# A helical minibinder for citrate lyase holo-[acyl-carrier protein] synthase

The target is citrate lyase holo-[acyl-carrier protein] synthase from Dethiosulfovibrio. Its site consists of an N-terminal helical face, adjoining loops and a patch near the C-terminus. The binder has 70 residues and three helices.

Target sequence: MGYESMDLILAAREARWNLRKQLSRTYGKPVLSLSMTVPGPDKSAPGIFWALRVISDEVEKTLGYVLSRRSDLDGSDGPSVHWVVDLSGRELKKKALAIEESHGLGRIADLDVLDENGAPLGRSDLGFPPRRCLICDRPAKECSYCRRHGLSELLEAIEGILEKSGWRE

Starting binder: QRLIYVRPFIRFIFEQYSGAPAEEKFRLAEEEWREYFRRRGIDPDSPESRDNRRLVMSLLDDALDFFGIR

Structure prediction before any mutation:
Amino acid sequence: MGYESMDLILAAREARWNLRKQLSRTYGKPVLSLSMTVPGPDKSAPGIFWALRVISDEVEKTLGYVLSRRSDLDGSDGPSVHWVVDLSGRELKKKALAIEESHGLGRIADLDVLDENGAPLGRSDLGFPPRRCLICDRPAKECSYCRRHGLSELLEAIEGILEKSGWRE
Amino acid sequence: QRLIYVRPFIRFIFEQYSGAPAEEKFRLAEEEWREYFRRRGIDPDSPESRDNRRLVMSLLDDALDFFGIR
């Protein structure tokens, strides 16, 4: 494990951040970004790509017309899709949260919103509780921040979610 | 060492605080980032500074995840 390999993931994450800001500036409209919750260095397992496609299809059914769609399926930090949407940021975040909460794959999908001014909208801005950890009943950020669960345990939980949702190798 | 580039800043945190657990690294990174802005007379709580902090903390999280640091 070397800093060079870490740097590839960080560079891809930074590029994703810059793309979201660029889309926000260009359109002056909210941006919805889908990425997958994948711990550890391997961000691109076939099941993750499949899950991204399933969730992105659900997003597009929910949104209908979008002003722009940008996908990155080759990023070192895993696949992502971005939509510029002619809704208010709050309406867009409500739709994103509905998918995260109700869809079987929603627990491993991150649907992030920049509002019409380019500011991030979180669950608390809409009065929603924080996401639940994949393993326990604690807030997901608390478990991640404290590194409470091991990598293999997290990957097994993700594999279970994929299999329950219909993924097969 | 320049602290305005986010990836070099992450490397600095890992080198300077190599023995610190993840929670401590987050706390120290916040302190270092704020002090960098203060030394230069830049408001660390401006919207632009807050955006940079969010990116820094997101990348720190990714680096800790990559190395499996607890």

All structures and outcomes here are computer predictions, untested by experiment. Each round mutates the template, meaning the best design so far, and is compared with it. Mutations carry forward only when their variant becomes the template.

## The aromatic and basic side chains of the site

Q: Binder Phe26 rests against target Tyr145, and binder Leu64 against target Arg147. Does predicted binding rise after F26R/L64I?

A: No, it falls sharply, and the model finds no reliable placement. Losing an aromatic contact or putting a β-branched residue in helix 3 could be responsible.

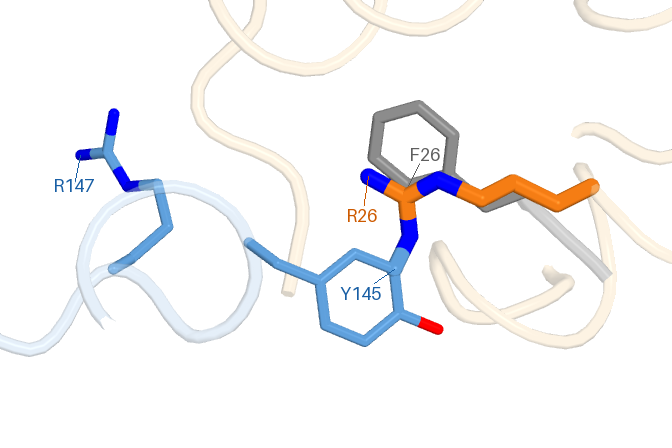
F26R near target Tyr145 and Arg147, with the old side chain gray, the new one orange and target residues blue. Here and below, any dashes link polar atoms that lie close in one sampled model; the text counts only contacts that most of the models share.

Q: Binder Leu55 touches target Trp17, and binder Ala63 touches target Met6. Does L55F/A63V make a weaker predicted binder?

A: Yes, much weaker. Phe55 keeps target Trp17 and Val63 adds target Leu10, but binder Asp51 loses its salt bridge to target Lys21. The larger side chains may disturb how helix 3 sits.

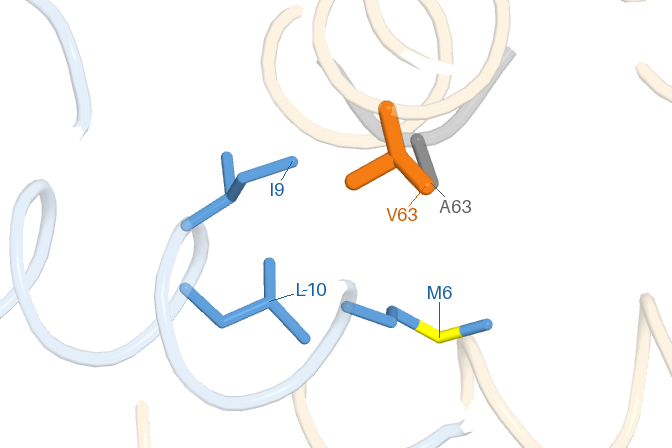
A63V beside target Met6, Ile9 and Leu10.

Q: Binder Glu23 meets target Tyr145, while binder Phe67 covers target Gly2, Tyr3 and Met6. Does E23R/F67T render the binder less effective in the model?

A: Yes, less effective. Arg23 touches target Cys146 and makes a backbone hydrogen bond with target Tyr145, but Thr67 has no lasting contact. Threonine is probably too small to cover this nonpolar patch.

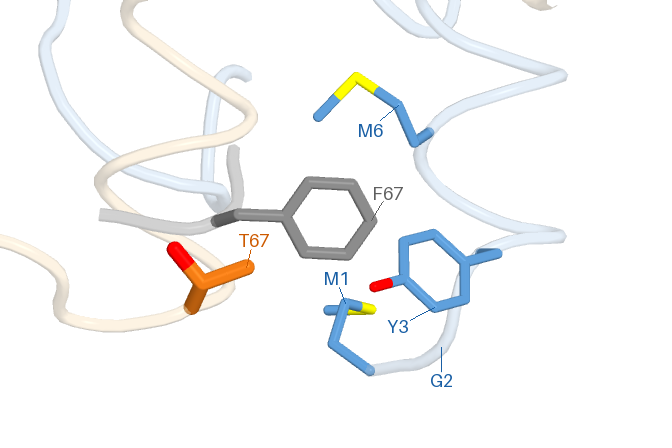
F67T beside target Gly2, Tyr3 and Met6.

## The start of the target's first helix

Q: Binder Leu59 lies against target Leu10 and Arg13, and binder Phe67 against target Gly2, Tyr3 and Met6. With L59V/F67S, should we expect improvement?

A: No, expect a steep decline, with no dependable binding arrangement. Both mutations remove hydrophobic surface that probably holds helix 3 against the target.

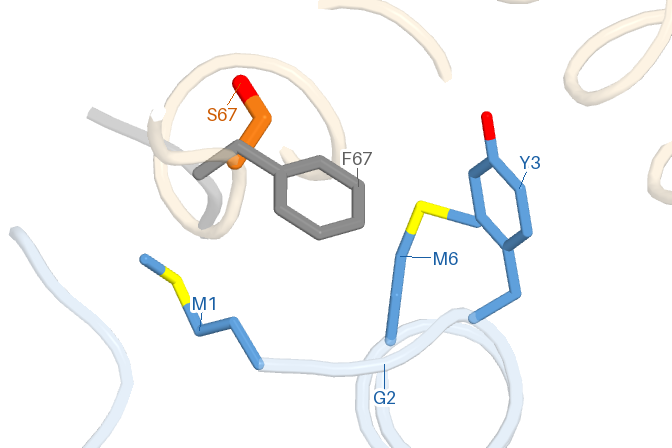
F67S near target Gly2, Tyr3 and Met6, with the variant overlaid on the template's pose.

Q: Binder Arg54 contacts target Trp17 and Pro120. Binder Phe66 nestles among target Met1, Ser5, Met6, Ile9 and Pro41. Does computed binding rise after R54F/F66W?

A: No, it drops steeply, and the placement becomes uncertain. Tryptophan may fit the niche poorly, or phenylalanine may be a poor substitute for arginine's flexible, charged chain.

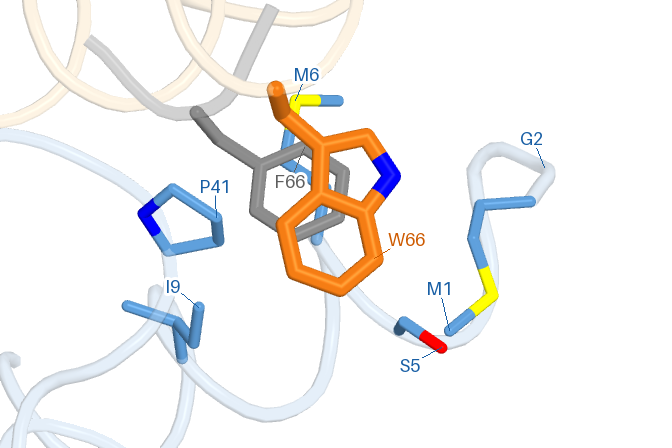
F66W among target Ser5, Met6, Ile9 and Pro41.

Q: Binder Phe14 touches target Tyr3, and binder Leu64 touches target Arg147. Is F14V/L64H predicted to weaken binding?

A: Yes, greatly, and no trustworthy complex emerges. Valine gives up an aromatic pairing, and histidine makes a hydrophobic position polar. Either could also loosen the binder's own fold.

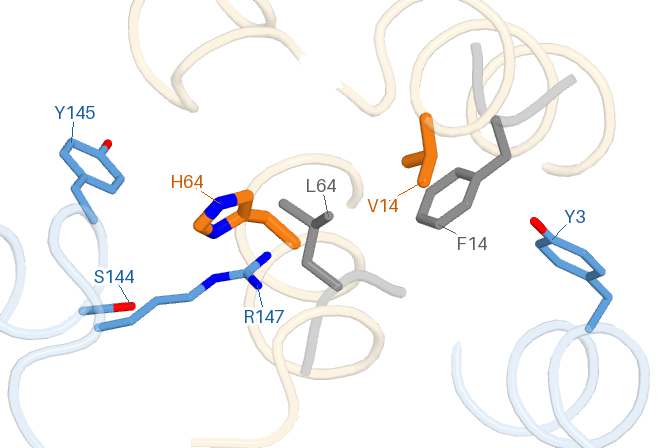
F14V and L64H with target Tyr3, Tyr145 and Arg147.

Q: Binder Arg11 meets target Tyr3, binder Leu55 meets target Trp17, and binder Phe66 fills the niche by target Met6. Does R11E/L55H/F66Y make the modelled binder less effective?

A: Yes, it does. Glu11 loses contact, while His55 reaches target Arg13, Glu14 and Trp17. Tyr66 hydrogen-bonds to the backbone of target Gly2 but leaves target Ile9 and Pro41. The new polar contacts may not repay the lost hydrophobic fit.

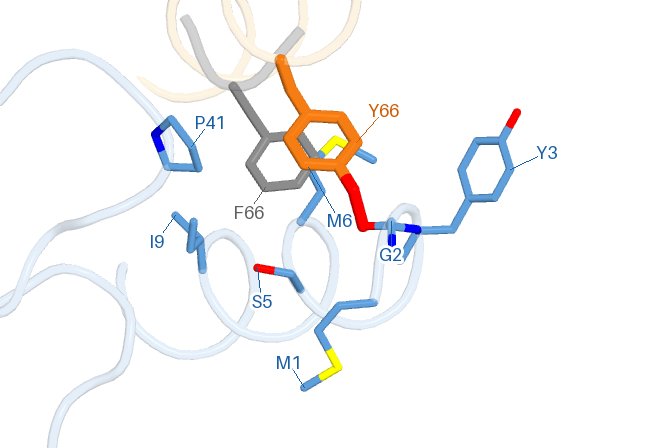
F66Y near target Gly2, Met6, Ile9 and Pro41.

## Along the target helix and across to Tyr145

Q: Binder Glu23 touches target Tyr145, and binder Leu59 touches target Leu10 and Arg13. Should we expect E23W/L59K to improve the binder?

A: No, expect a large decline, without a credible docked position. Lysine would bring positive charge beside a leucine and an arginine, a likely mismatch, though the bulky tryptophan may contribute.

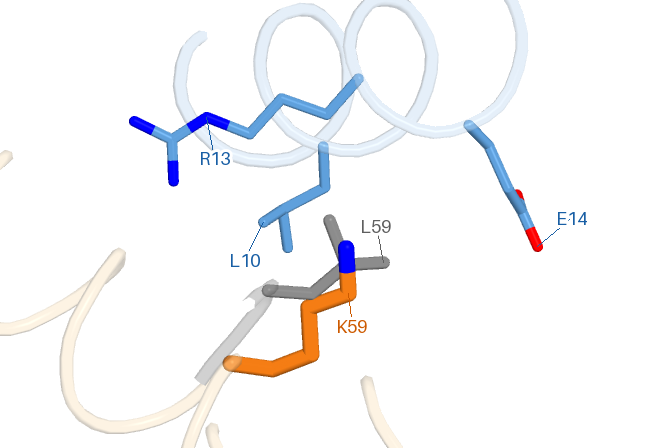
L59K beside target Leu10, Arg13 and Glu14.

Q: Binder Glu23 leans on target Tyr145, whereas binder Ser58 has no persistent contact. Does predicted binding rise after E23T/S58D?

A: No, it falls. Thr23 touches target Cys146 instead, Asp58 only grazes target Arg13, and binder Asp62 loses its packing against that arginine. The added acid forms no salt bridge and may repel Asp62, one turn away.

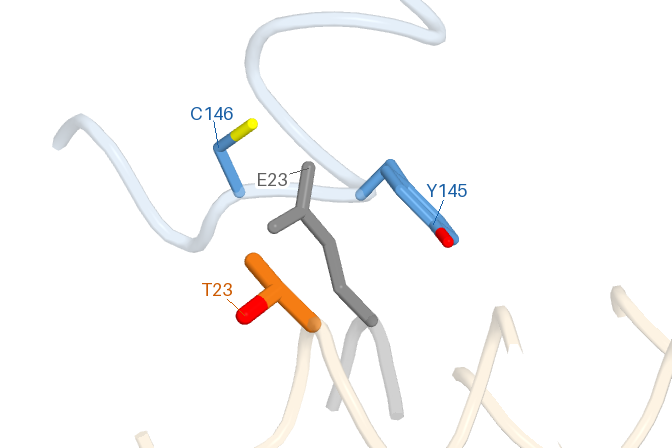
E23T near target Tyr145 and Cys146.

Q: Binder Arg11 contacts target Tyr3, binder Ala22 brushes target Arg147, and binder Leu55 contacts target Trp17. Does R11L/A22G/L55I give a weaker binder in the model?

A: Yes, far weaker, and the model cannot place it with confidence. Glycine tends to destabilize helices and isoleucine reshapes the contact with target Trp17, but no single cause can be separated.

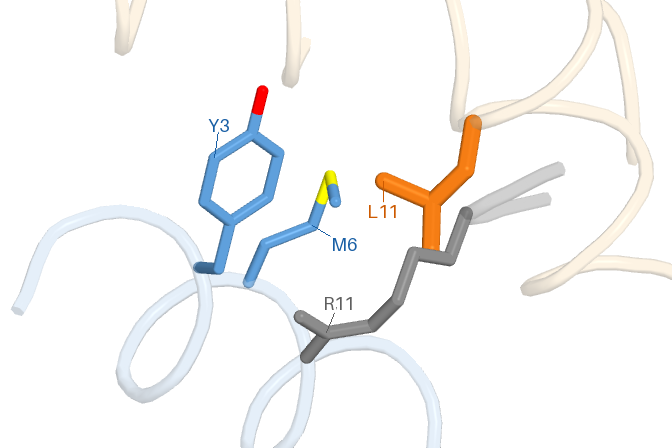
R11L beside target Tyr3 and Met6.

Q: Binder Leu55 sits against target Trp17, and binder Phe66 against target Met6, Ile9 and Pro41, among others. Does L55I/F66L leave the binder less effective, as computed?

A: Yes, much less, with no settled placement. Both replacements remain hydrophobic, which suggests that shape matters at one or both positions.

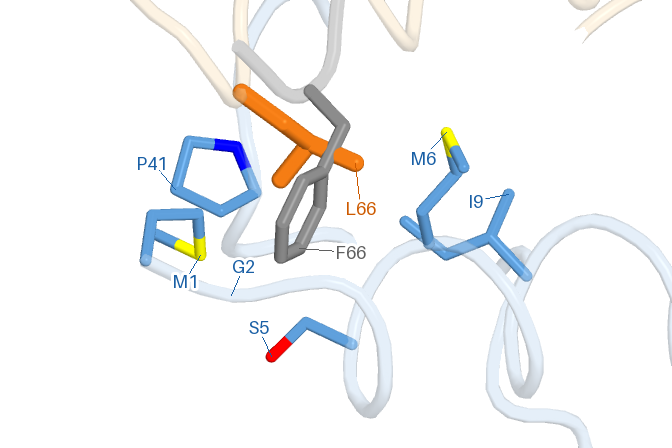
F66L among target Met6, Ile9 and Pro41.

## Around the target's Arg13 and Arg147

Q: Binder Asp62 forms a salt bridge with target Arg13. Binder Arg70 touches target Arg147 and hydrogen-bonds to the backbone there and at target His149. If we introduce D62A/R70Q, should we expect improvement?

A: Yes, improvement is expected, and this becomes the template. Ala62 and Gln70 still touch their respective arginines, and binder Ser58 now hydrogen-bonds with target Arg13. Alanine may stabilize the helix and give Arg13 room, while glutamine may relieve repulsion near Arg147. The credit belongs to the pair.

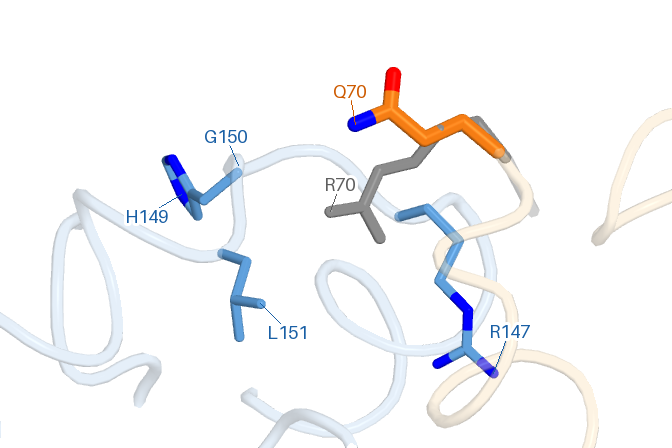
R70Q beside target Arg147 and His149.

Q: Binder Leu55 now touches target Glu14 and Trp17, binder Ser58 hydrogen-bonds with target Arg13, and binder Gln70 meets target Arg147. Does modelled binding rise after L55V/S58H/Q70D?

A: No, it falls a long way, and no reliable complex forms. Valine shortens a hydrophobic contact and histidine may crowd target Arg13, plausibly outweighing any attraction between Asp70 and target Arg147.

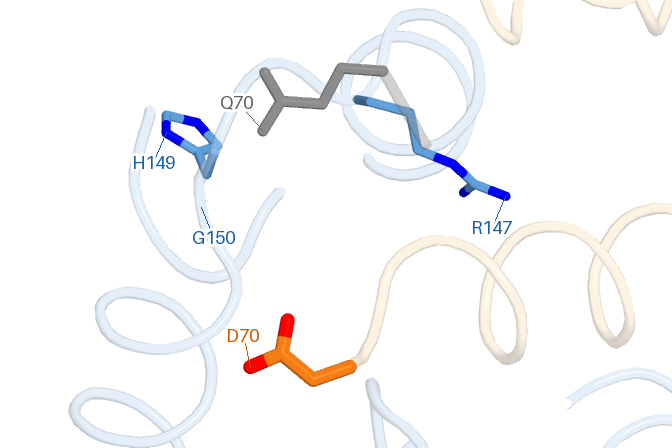
Q70D near target Arg147 and His149, with the variant overlaid on the template's pose.

Q: Binder Arg11 touches target Tyr3 and pairs with target Asp7. Binder Ala22 skims target Tyr145 and Arg147, and binder Ala63 meets target Met6. Does R11H/A22W/A63V weaken predicted binding?

A: Yes, severely, and the binder shifts. His11 loses contact, Trp22 lies against target Glu142 and Tyr145, and Val63 adds target Leu10. Binder Arg7 loses its salt bridge to target Glu14. Added bulk may push helix 1 out of position.

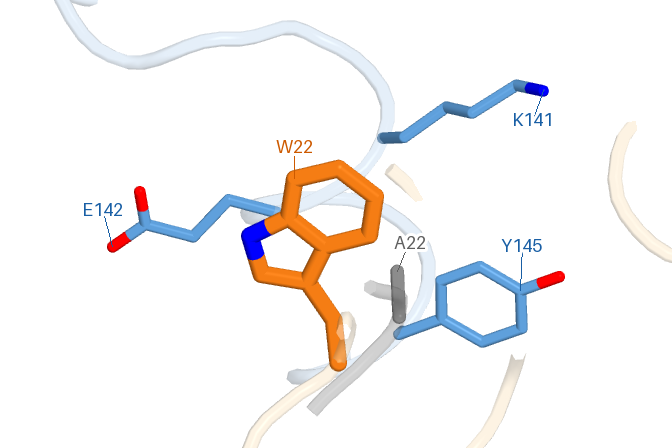
A22W near target Glu142 and Tyr145, with the old binder overlaid on the new pose.

Q: Binder Ala22 lightly touches target Tyr145 and Arg147, and binder Phe67 covers target Gly2, Tyr3 and Met6. Is A22E/F67Y predicted to make the binder less effective?

A: Yes, far less. Glu22 gains a salt bridge to target Arg147, but Tyr67 keeps only target Met6, and binder Arg7 parts from target Glu14. The extra hydroxyl may suit this close, nonpolar fit poorly.

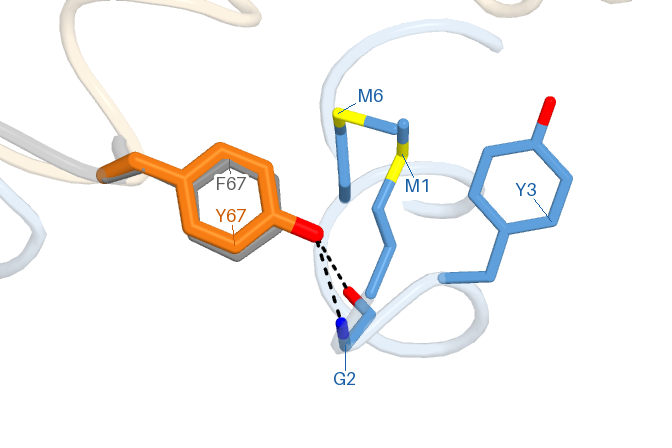
F67Y beside target Gly2, Tyr3 and Met6.

## Charged positions around the hydrophobic center

Q: Binder Arg7 touches target Leu10 and Ala11 and pairs with target Glu14. Binder Asp61 pairs with target Arg147, and binder Ala63 meets target Met6. Should we expect R7F/D61Q/A63W to help?

A: No, expect a major decline and an unresolved placement. The mutations remove complementary charges and put a large ring where alanine fits, and either change could disrupt docking.

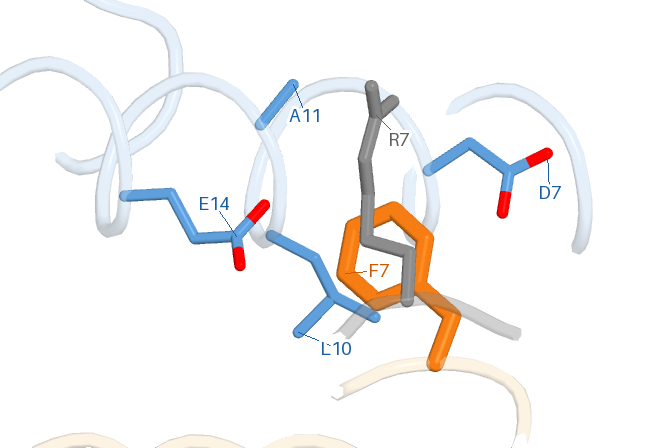
R7F near target Asp7, Leu10, Ala11 and Glu14.

Q: Binder Asp51 pairs with target Lys21, binder Ala62 touches target Arg13, and binder Phe66 occupies the niche by target Ile9 and Pro41. Does computed binding rise after D51G/A62Q/F66V?

A: No, it plunges, leaving no convincing arrangement. Glycine removes a salt bridge and may fray helix 3, while valine probably underfills the niche. Glutamine's share is unclear.

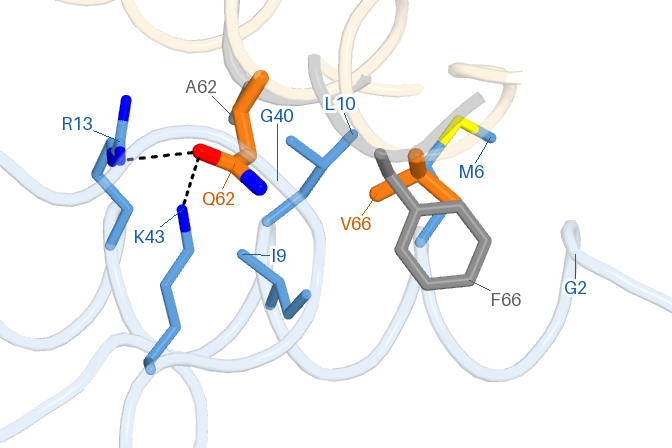
F66V and A62Q near target Met6, Ile9 and Arg13.

Q: Binder Arg11 contacts target Tyr3 and Asp7, and binder Phe26 contacts target Tyr145. Does R11M/F26R make a weaker predicted binder?

A: No, a stronger one, which becomes the template. Met11 keeps target Tyr3, while Arg26 has no stable contact. Binder Leu3 gains target Leu10 and Ala11 as binder Arg7 trades them, along with target Glu14, for target Asp7. Methionine's long, flexible, nonpolar chain may suit the tyrosine, though its effect is not isolated. F26R is evidently tolerated here, casting suspicion on L64I in the first round, although the template differs.

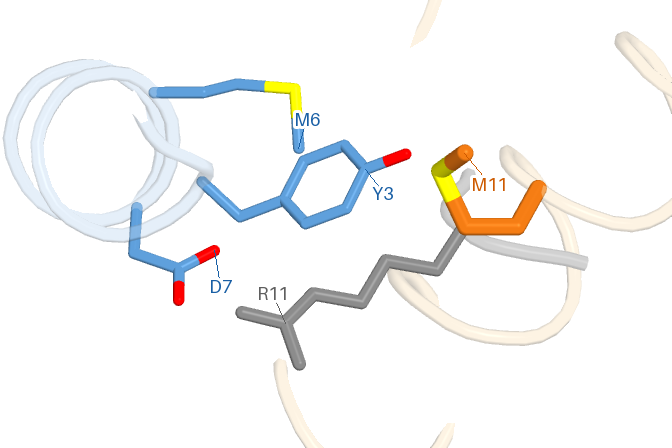
R11M beside target Tyr3, Met6 and Asp7.

Q: Binder Glu23 touches target Tyr145, while binder Glu15 and Arg40 have no regular target contacts. Does E15Q/E23A/R40N render the modelled binder less effective?

A: No, more effective, and it becomes the template. Ala23 just brushes target Tyr145, and Gln15 and Asn40 stay clear of the target. Binder Arg7 regains target Leu10 and Ala11 from binder Leu3, and binder Ile10 meets target Leu10. The mutated residues' contacts do not explain the gain.

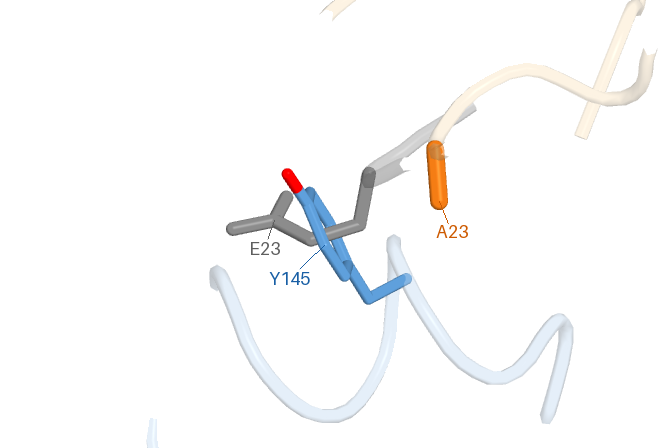
E23A beside target Tyr145.

## The interface as a whole

The best design carries R11M/E15Q/E23A/F26R/R40N/D62A/R70Q. It is predicted to bind far better than the start, with a confidently modelled interface.

Final binder: QRLIYVRPFIMFIFQQYSGAPAAEKRRLAEEEWREYFRRNGIDPDSPESRDNRRLVMSLLDAALDFFGIQ

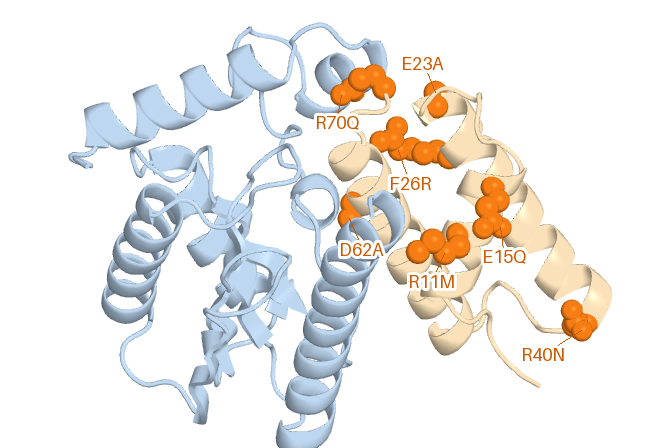
The final complex, with the target pale blue, the binder pale orange and side chains that differ from the start as orange spheres.

Mutations always come in groups here, so preferences at single positions are inferences. The predictions favor a closely fitted hydrophobic stripe on binder helix 3: Phe66 between target Met6, Ile9 and Pro41, Phe67 over target Gly2, Tyr3 and Met6, small Ala63 against target Met6, Leu59 on target Leu10, and Leu55 on target Trp17. From helix 1, binder Ile10 meets target Leu10, and binder Met11 and Phe14 flank target Tyr3.

Around this center, the predictions favor salt bridges from binder Arg7 to target Asp7 and Glu14, binder Asp51 to target Lys21, and binder Asp65 to target Lys43. Binder Arg54 lies along target Trp17 and Pro120, and binder Arg26 reaches target Tyr145 in the final model. Small, neutral binder Ser58 and Ala62 suit target Arg13, and neutral binder Gln70 suits target Arg147.

The predictions argue against resizing the hydrophobic stripe, making it polar, or replacing binder Leu64 or Ala22. They also discourage giving up hydrophobic fit for an extra hydrogen bond or salt bridge.